# Substitutions in a nanobody against a PD-(D/E)XK nuclease family transposase

The target is a PD-(D/E)XK nuclease family transposase: MDVAKEEIVKTEELETRYERYKSILKDLTIMSDVFMRNVFKKRECTEYVLQVIMNKKDLKVIDQVLQKDYKNLQGVQLFWTVARDSEGKQMDVEIQQDNEGASPKRARYHSGLMDMNTLNPGQDFDELPESYVIFITRDDALGYGLPIYHIDRKIEEVSENFKDEAHIIYVNSKKQEDTRIRQTDA

The starting nanobody, numbered sequentially along its chain, is: EVQLQASGGGLVQAGGSLRLSCAASGSNFHMISSAWYRQSPGKERELVAKSFFARTTYADSVKGRFTISNDAAKNTVDLQMNSLKPEDTAVYYCNAEVFIESDDDYTDADVWGQGTQVTVSS

Structure prediction before any mutation:
Amino acid sequence: MDVAKEEIVKTEELETRYERYKSILKDLTIMSDVFMRNVFKKRECTEYVLQVIMNKKDLKVIDQVLQKDYKNLQGVQLFWTVARDSEGKQMDVEIQQDNEGASPKRARYHSGLMDMNTLNPGQDFDELPESYVIFITRDDALGYGLPIYHIDRKIEEVSENFKDEAHIIYVNSKKQEDTRIRQTDA
Amino acid sequence: EVQLQASGGGLVQAGGSLRLSCAASGSNFHMISSAWYRQSPGKERELVAKSFFARTTYADSVKGRFTISNDAAKNTVDLQMNSLKPEDTAVYYCNAEVFIESDDDYTDADVWGQGTQVTVSS
Repeated sequence: MDVAKEEIVKTEELETRYERYKSILKDLTIMSDVFMRNVFKKRECTEYVLQVIMNKKDLKVIDQVLQKDYKNLQGVQLFWTVARDSEGKQMDVEIQQDNEGASPKRARYHSGLMDMNTLNPGQDFDELPESYVIFITRDDALGYGLPIYHIDRKIEEVSENFKDEAHIIYVNSKKQEDTRIRQTDA
Repeated sequence: EVQLQASGGGLVQAGGSLRLSCAASGSNFHMISSAWYRQSPGKERELVAKSFFARTTYADSVKGRFTISNDAAKNTVDLQMNSLKPEDTAVYYCNAEVFIESDDDYTDADVWGQGTQVTVSS
């Protein structure tokens, strides 16, 4: 086990983040599974969900495509929904009923495929928009008992974010009472 | 098919309280939003309160006095009306936007209940 990973979980900043995540995610935990399957049919609902996940009440969705087809070398990969906000960020939102559909490598693949299909011929790589791959899962897919996870690449030698503006978010949509408050029952 | 049934209206003295209730019934549906509207004689129907997920919004004329609440387990949406004024006299209508599951498809529908009269005497 990586000692730095355990220390990150136990930092004094975690308690502050915990209270912030608790407040942010309570709105999300009232969503039923059926809402989650249908929420992205309406832009207003997509915008609400993203405002909650991103903790940004003024986030405005300006474009959204349901069942977005992204081409790979062999054919087409179907994304659940892809939204773009007013700041130009691209957000792939995937609703996954089981943990197998939300593997870290699938998140990596979606991120790469989104980039491949975003740049037009002749555009500079610096024109890539900031991107998010967001998995909303029924259970805690990563298994550390948190309601939300933010994954970014770091430069290990200096412990700084790589700043490639490619983000992955996992959202555990199970009731927080089941995942966080069990210590009194243990 | 989804139906809404509004109840709880009646006659009340100014300064009093009433609680309206709207019960949704049907099979294979889920509420996206719920709302209460009202219509006074000679005026257009106006939004009173809306619940969209955990967010609520209120008409300025009722802020601080009215509270919308929902119970997903009972499929109800209630409007608690306090400090009632004669100008709150109206027919109140509940409304919901729902997803309905049928066969391989999901459809959304905008559903309205019957009106319930609220009369506030001075």

All structures and outcomes here are computed from predictions of the binding interface, and none is measured.

Mutant 1. Here Ile32Leu and Phe53Val are examined, and predicted binding is greatly diminished. In the starting design, our first template, Ile32 in CDR1 touches target Phe35, while Phe53 in CDR2 lies against target Met31, Cys45 and Tyr48. The mutant cannot be placed reliably on the target. Valine may be too small to replace the ring, but either substitution could be responsible.

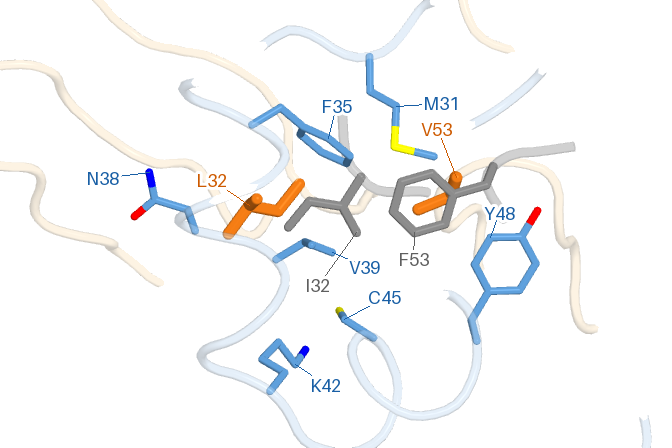
Phe53Val and Ile32Leu near target Met31, Phe35 and Tyr48, with old side chains gray, new ones orange and target residues blue. These views use one predicted model apiece and draw its polar contacts as dashes; only those that persist from model to model count as bonds in the text.

Mutant 2. Introduce Ala54Ser and Tyr106Gly and what you get is an improvement in predicted binding. In CDR2, Ala54 only grazes target Tyr48, whereas serine, with its added hydroxyl, hydrogen-bonds to target Asp27. In CDR3, glycine gives up the tyrosine's contact with target Asn38. The new bond plausibly helps, though its effect is not isolated. Both substitutions enter the template.

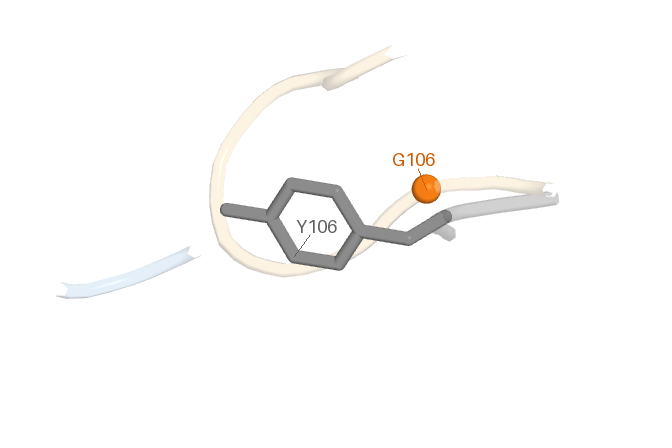
Tyr106Gly, with the old binder laid onto the new pose and no target residue close enough to draw.

Mutant 3. In silico, Arg55Lys with Phe99Tyr should lower affinity sharply. The template's Arg55 rests on target Tyr48 and hydrogen-bonds to Gln51, and its Phe99 meets target Val34, Phe35 and Asn38. No dependable pose emerges. Lysine may fail to reproduce arginine's contacts, or the added hydroxyl may fit poorly in a largely nonpolar patch.

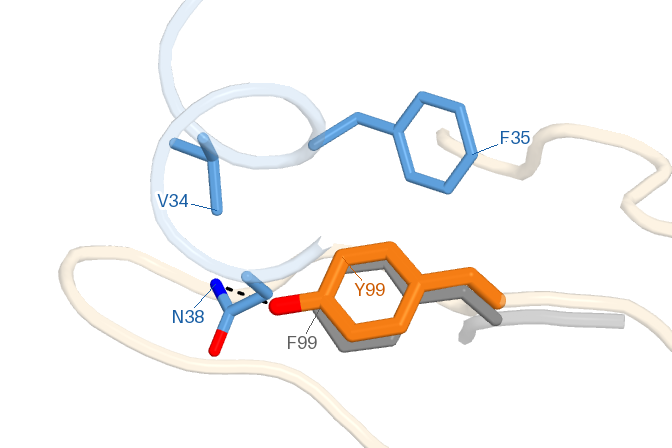
Phe99Tyr beside target Val34, Phe35 and Asn38.

Mutant 4. Asn28Thr is predicted to leave the nanobody binding more tightly. Neither side chain at this CDR1 position keeps a steady contact with the target. Elsewhere, binder Arg55 gains packing against target Gln51, but the contacts offer no direct explanation. Thr28 joins the template.

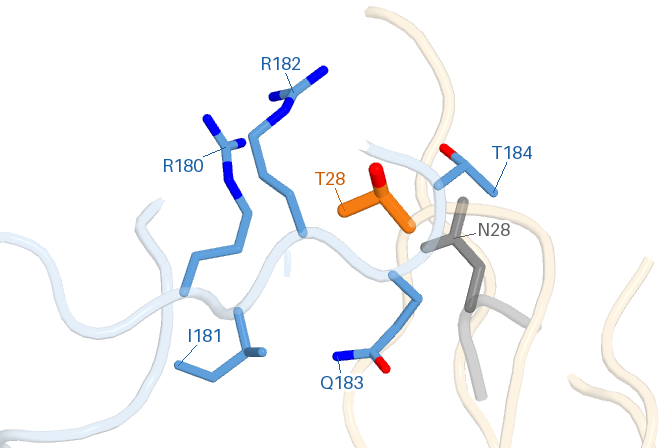
Asn28Thr with target residues Arg180 through Thr184.

Mutant 5. Here Phe29Arg and Arg55Trp are examined, and modelled binding is much diminished, with no trustworthy pose. Binder Phe29 has no stable target contact, though it might support CDR1. At position 55, a rigid indole may be unable to match arginine's reach across target Tyr48 to Gln51.

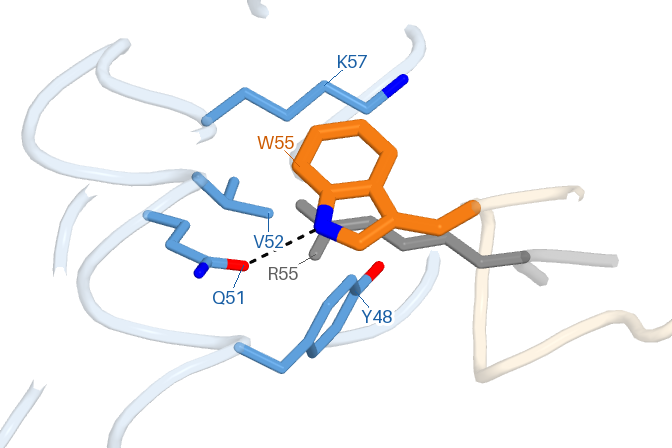
Arg55Trp near target Tyr48, Gln51, Val52 and Lys57.

Mutant 6. Introduce Lys50Tyr and Glu101Asn and you get a decline in predicted binding. Binder position 50 makes no lasting contact in either template or mutant. In CDR3, Asn101 still touches target Val34 but lacks glutamate's hydrogen bond to target Ser32. The pose shifts and binder Phe99 leaves Val34, so the cost may extend beyond one bond.

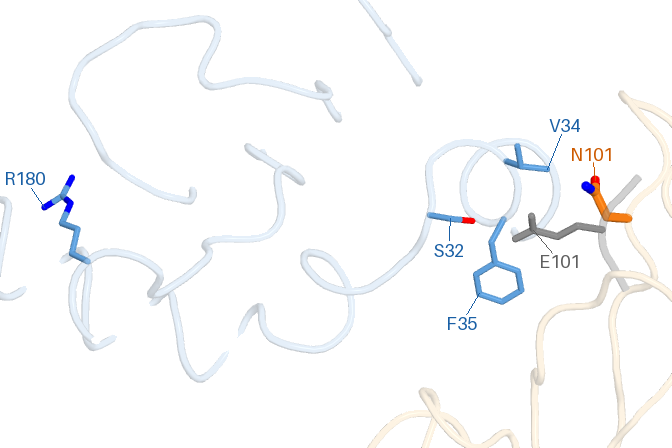
Glu101Asn near target Ser32, Val34 and Phe35.

Mutant 7. In silico, Phe99Ile with Asp108Glu, both in CDR3, should lower affinity. Isoleucine keeps target Phe35 and Asn38 but no longer reaches Val34. Glutamate touches target Lys42 without forming aspartate's salt bridge. Either loss could matter: preserving charge or hydrophobicity does not guarantee the same contacts.

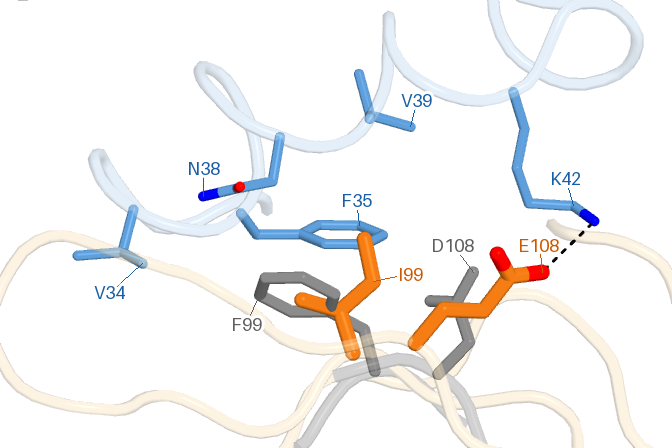
Phe99Ile and Asp108Glu with target Val34, Phe35, Asn38 and Lys42.

Mutant 8. His30Tyr with Thr57Ser is expected to leave the nanobody binding about as tightly. Tyrosine in CDR1 lies against target Met31 and Phe35 just as histidine does, suggesting that either flat ring serves. Binder position 57 has no persistent contact before or after. The template is unchanged.

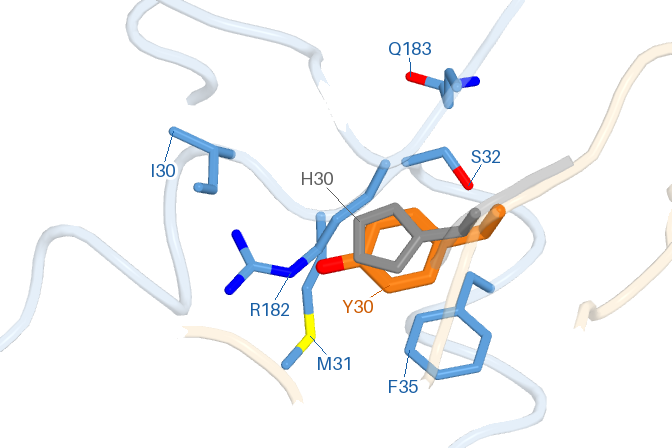
His30Tyr near target Met31, Ser32 and Phe35.

Mutant 9. Here His30Leu is examined alone, and predicted binding is greatly diminished. Leucine still touches target Met31 and Phe35, but its neighbours change partners. Binder Ile32 and Phe53 lose target Phe35, which binder Thr28 and Glu101 now touch, and binder Phe99 loses target Val34. In this template, a branched side chain appears to disturb the surrounding hydrophobic packing.

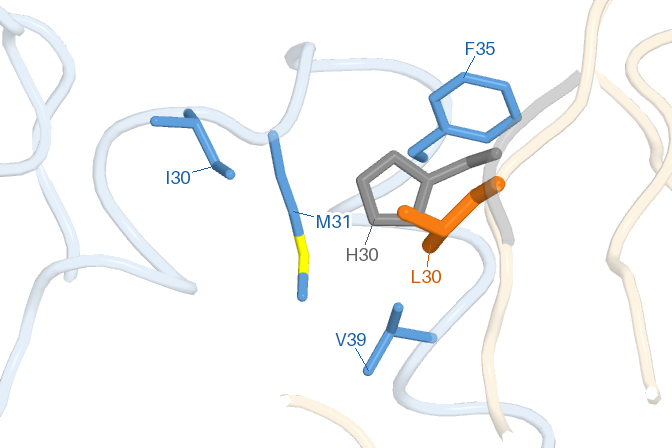
His30Leu beside target Ile30, Met31, Phe35 and Val39.

Mutant 10. Introduce His30Leu with Ser54Glu and the result is a decline in computed binding. Leu30 keeps histidine's partners, but binder Ile32 and Phe53 again lose target Phe35. Glu54 trades the hydrogen bond to target Asp27 for a salt bridge with target Arg20 and packing against Ile24 and Tyr48. These contacts may explain why the decline is milder than with His30Leu alone.

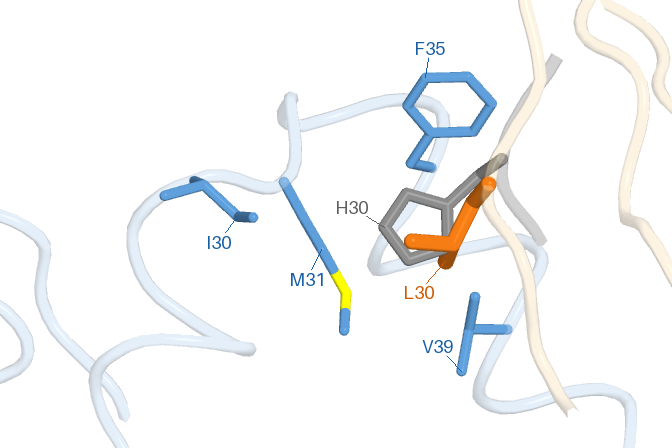
His30Leu in the double mutant, near target Met31 and Phe35.

Mutant 11. In silico, Thr28Trp with Phe53Leu should lower affinity severely, and no convincing complex results. The template's Thr28 has no steady partner, but its Phe53 spans target Met31, Phe35, Cys45 and Tyr48. As in mutant 1, losing that ring is a likely cause, although the bulky tryptophan could contribute.

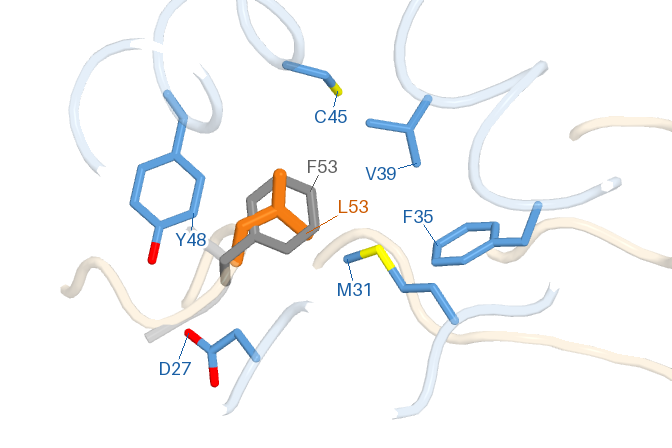
Phe53Leu among target Met31, Phe35, Cys45 and Tyr48.

Mutant 12. Ile32Phe with Asp108Tyr is predicted to leave the nanobody binding more tightly. Where Ile32 touches only target Phe35, phenylalanine also reaches Lys42 and Cys45. Tyr108 gives up the salt bridge to target Lys42, instead lying against that lysine and Phe35 and hydrogen-bonding to the backbone of target Asn38. Broader aromatic packing seems to outweigh the lost charge pair. Both substitutions enter the template.

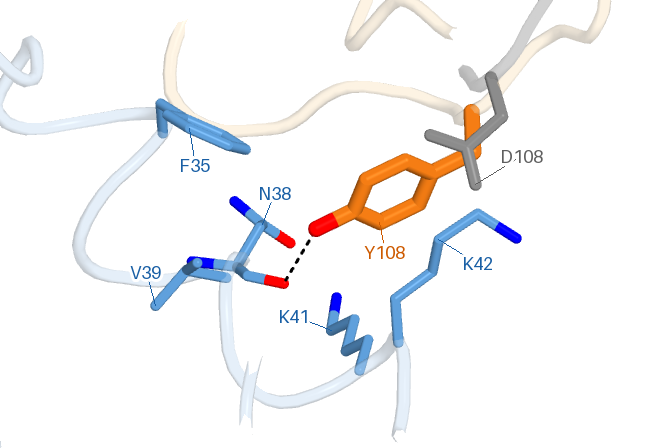
Asp108Tyr beside target Phe35, Asn38 and Lys42.

Mutant 13. Here His30Leu and Gly106Tyr are examined, and modelled binding is essentially unaffected. The pose shifts, with Leu30 exchanging target Met31 for Val34 while keeping Phe35. Tyr106 gains target Val34 and Asn38 and a backbone hydrogen bond with Lys41, while binder Glu97 loses its salt bridge to target Lys42. The added contacts, or the newer template, may offset leucine's earlier cost. Neither substitution is kept.

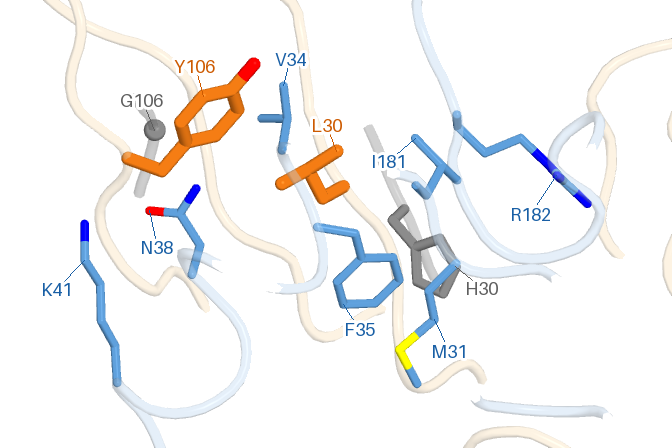
His30Leu and Gly106Tyr with target Met31, Val34, Phe35, Asn38 and Lys41.

Mutant 14. Introduce Phe29Met and Asp104Glu and you get no clear shift in predicted binding. Binder position 29 still lacks a steady contact. At position 104 in CDR3, a salt bridge replaces a backbone hydrogen bond with target Arg37, perhaps an even trade. The template stands.

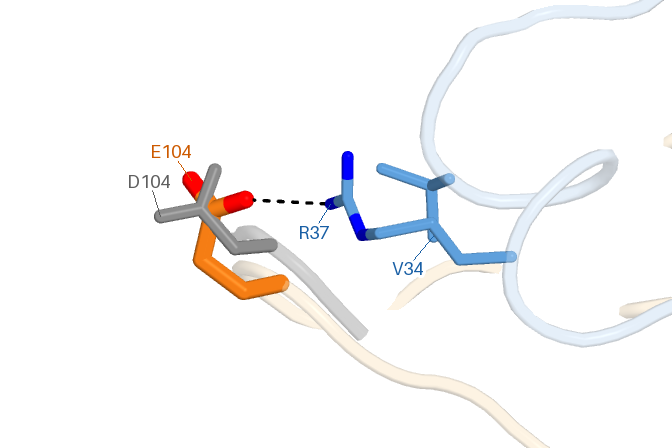
Asp104Glu near target Val34 and Arg37.

Mutant 15. In silico, Thr28His with Phe32Leu should lower affinity. Neither residue at binder position 28 holds a target contact. Leu32 keeps target Lys42 and Cys45 but loses Phe35, suggesting that the ring's reach matters. A salt bridge gained between binder Lys50 and target Glu44 apparently does not compensate.

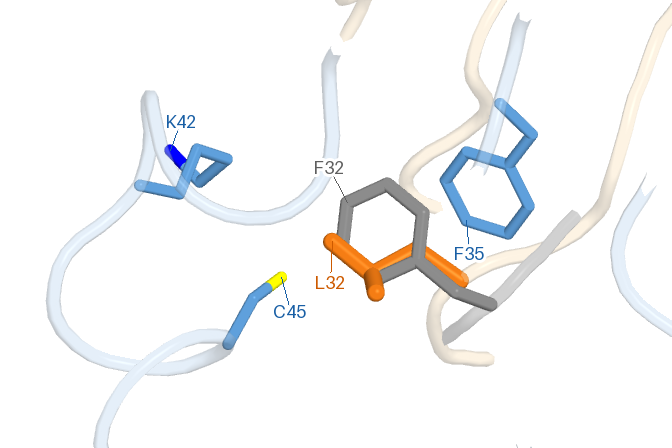
Phe32Leu beside target Phe35, Lys42 and Cys45.

Mutant 16. Phe32Tyr with Tyr108Asn is expected to leave the nanobody binding less tightly. Tyr32 retains phenylalanine's partners. The smaller Asn108 keeps target Lys42 but loses Phe35 and the bond to the Asn38 backbone. That points toward position 108, although a cost from the new hydroxyl at 32 cannot be excluded.

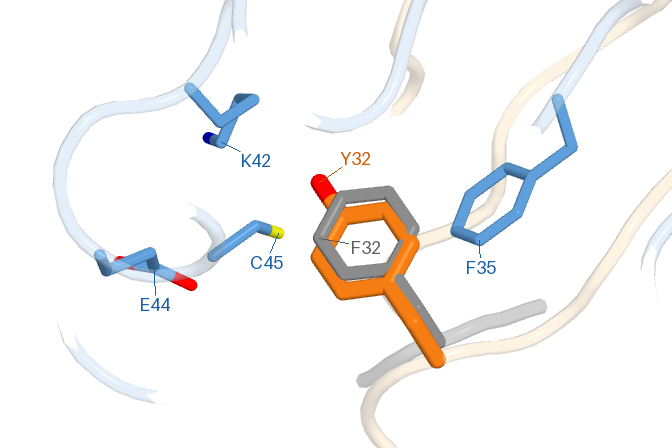
Phe32Tyr near target Phe35, Lys42, Glu44 and Cys45.

Mutant 17. Here Ser54Thr and Tyr108Asp are examined, and predicted binding is diminished. Thr54 still hydrogen-bonds to target Asp27 but loses the accompanying backbone bond. Asp108 restores the salt bridge with target Lys42 at the expense of tyrosine's contacts. The pose moves, taking binder Phe32 off target Phe35 and binder Phe53 off target Asp27 and Met31. Either substitution could drive this.

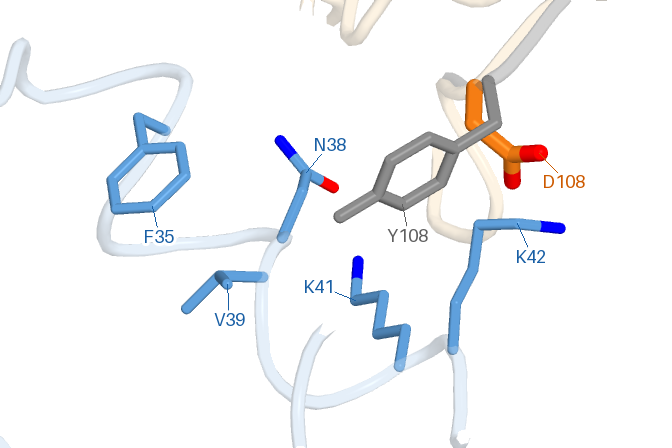
Tyr108Asp beside target Phe35, Asn38 and Lys42.

The best design overall is mutant 12, carrying Asn28Thr, Ile32Phe, Ala54Ser, Tyr106Gly and Asp108Tyr. It is predicted to bind far better than the starting nanobody, with moderate confidence in its modelled interface.

Its sequence is: EVQLQASGGGLVQAGGSLRLSCAASGSTFHMFSSAWYRQSPGKERELVAKSFFSRTTYADSVKGRFTISNDAAKNTVDLQMNSLKPEDTAVYYCNAEVFIESDDDGTYADVWGQGTQVTVSS

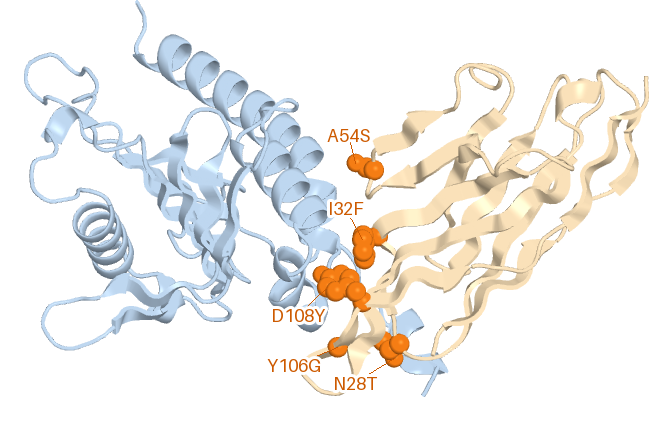
The whole final complex, with the target pale blue, the binder pale orange and side chains that differ from the start as orange spheres.

Against this target, the predictions favor a cluster of rings around target Phe35, supplied by binder His30, Phe32, Phe53, Phe99 and Tyr108, with tyrosine apparently tolerated at 30. Binder Phe52, never varied, extends the packing to target Glu44, Cys45 and Tyr48.

Around this cluster they favor polar side chains of suitable reach: a small Ser54 for target Asp27, a long Arg55 for target Gln51, and Glu101 for target Ser32. The binder's acidic Glu97, Asp104 and Asp105 meet target Lys42, Arg37 and Lys41, respectively.

The predictions argue against aliphatic replacements at binder positions 32, 53 and 99, small polar residues at 108, and replacing Arg55, though all these warnings rest on paired substitutions. Leucine at 30 is costly when tested alone, even though it keeps its own contacts, so a favored side chain is one that also preserves its neighbours' packing.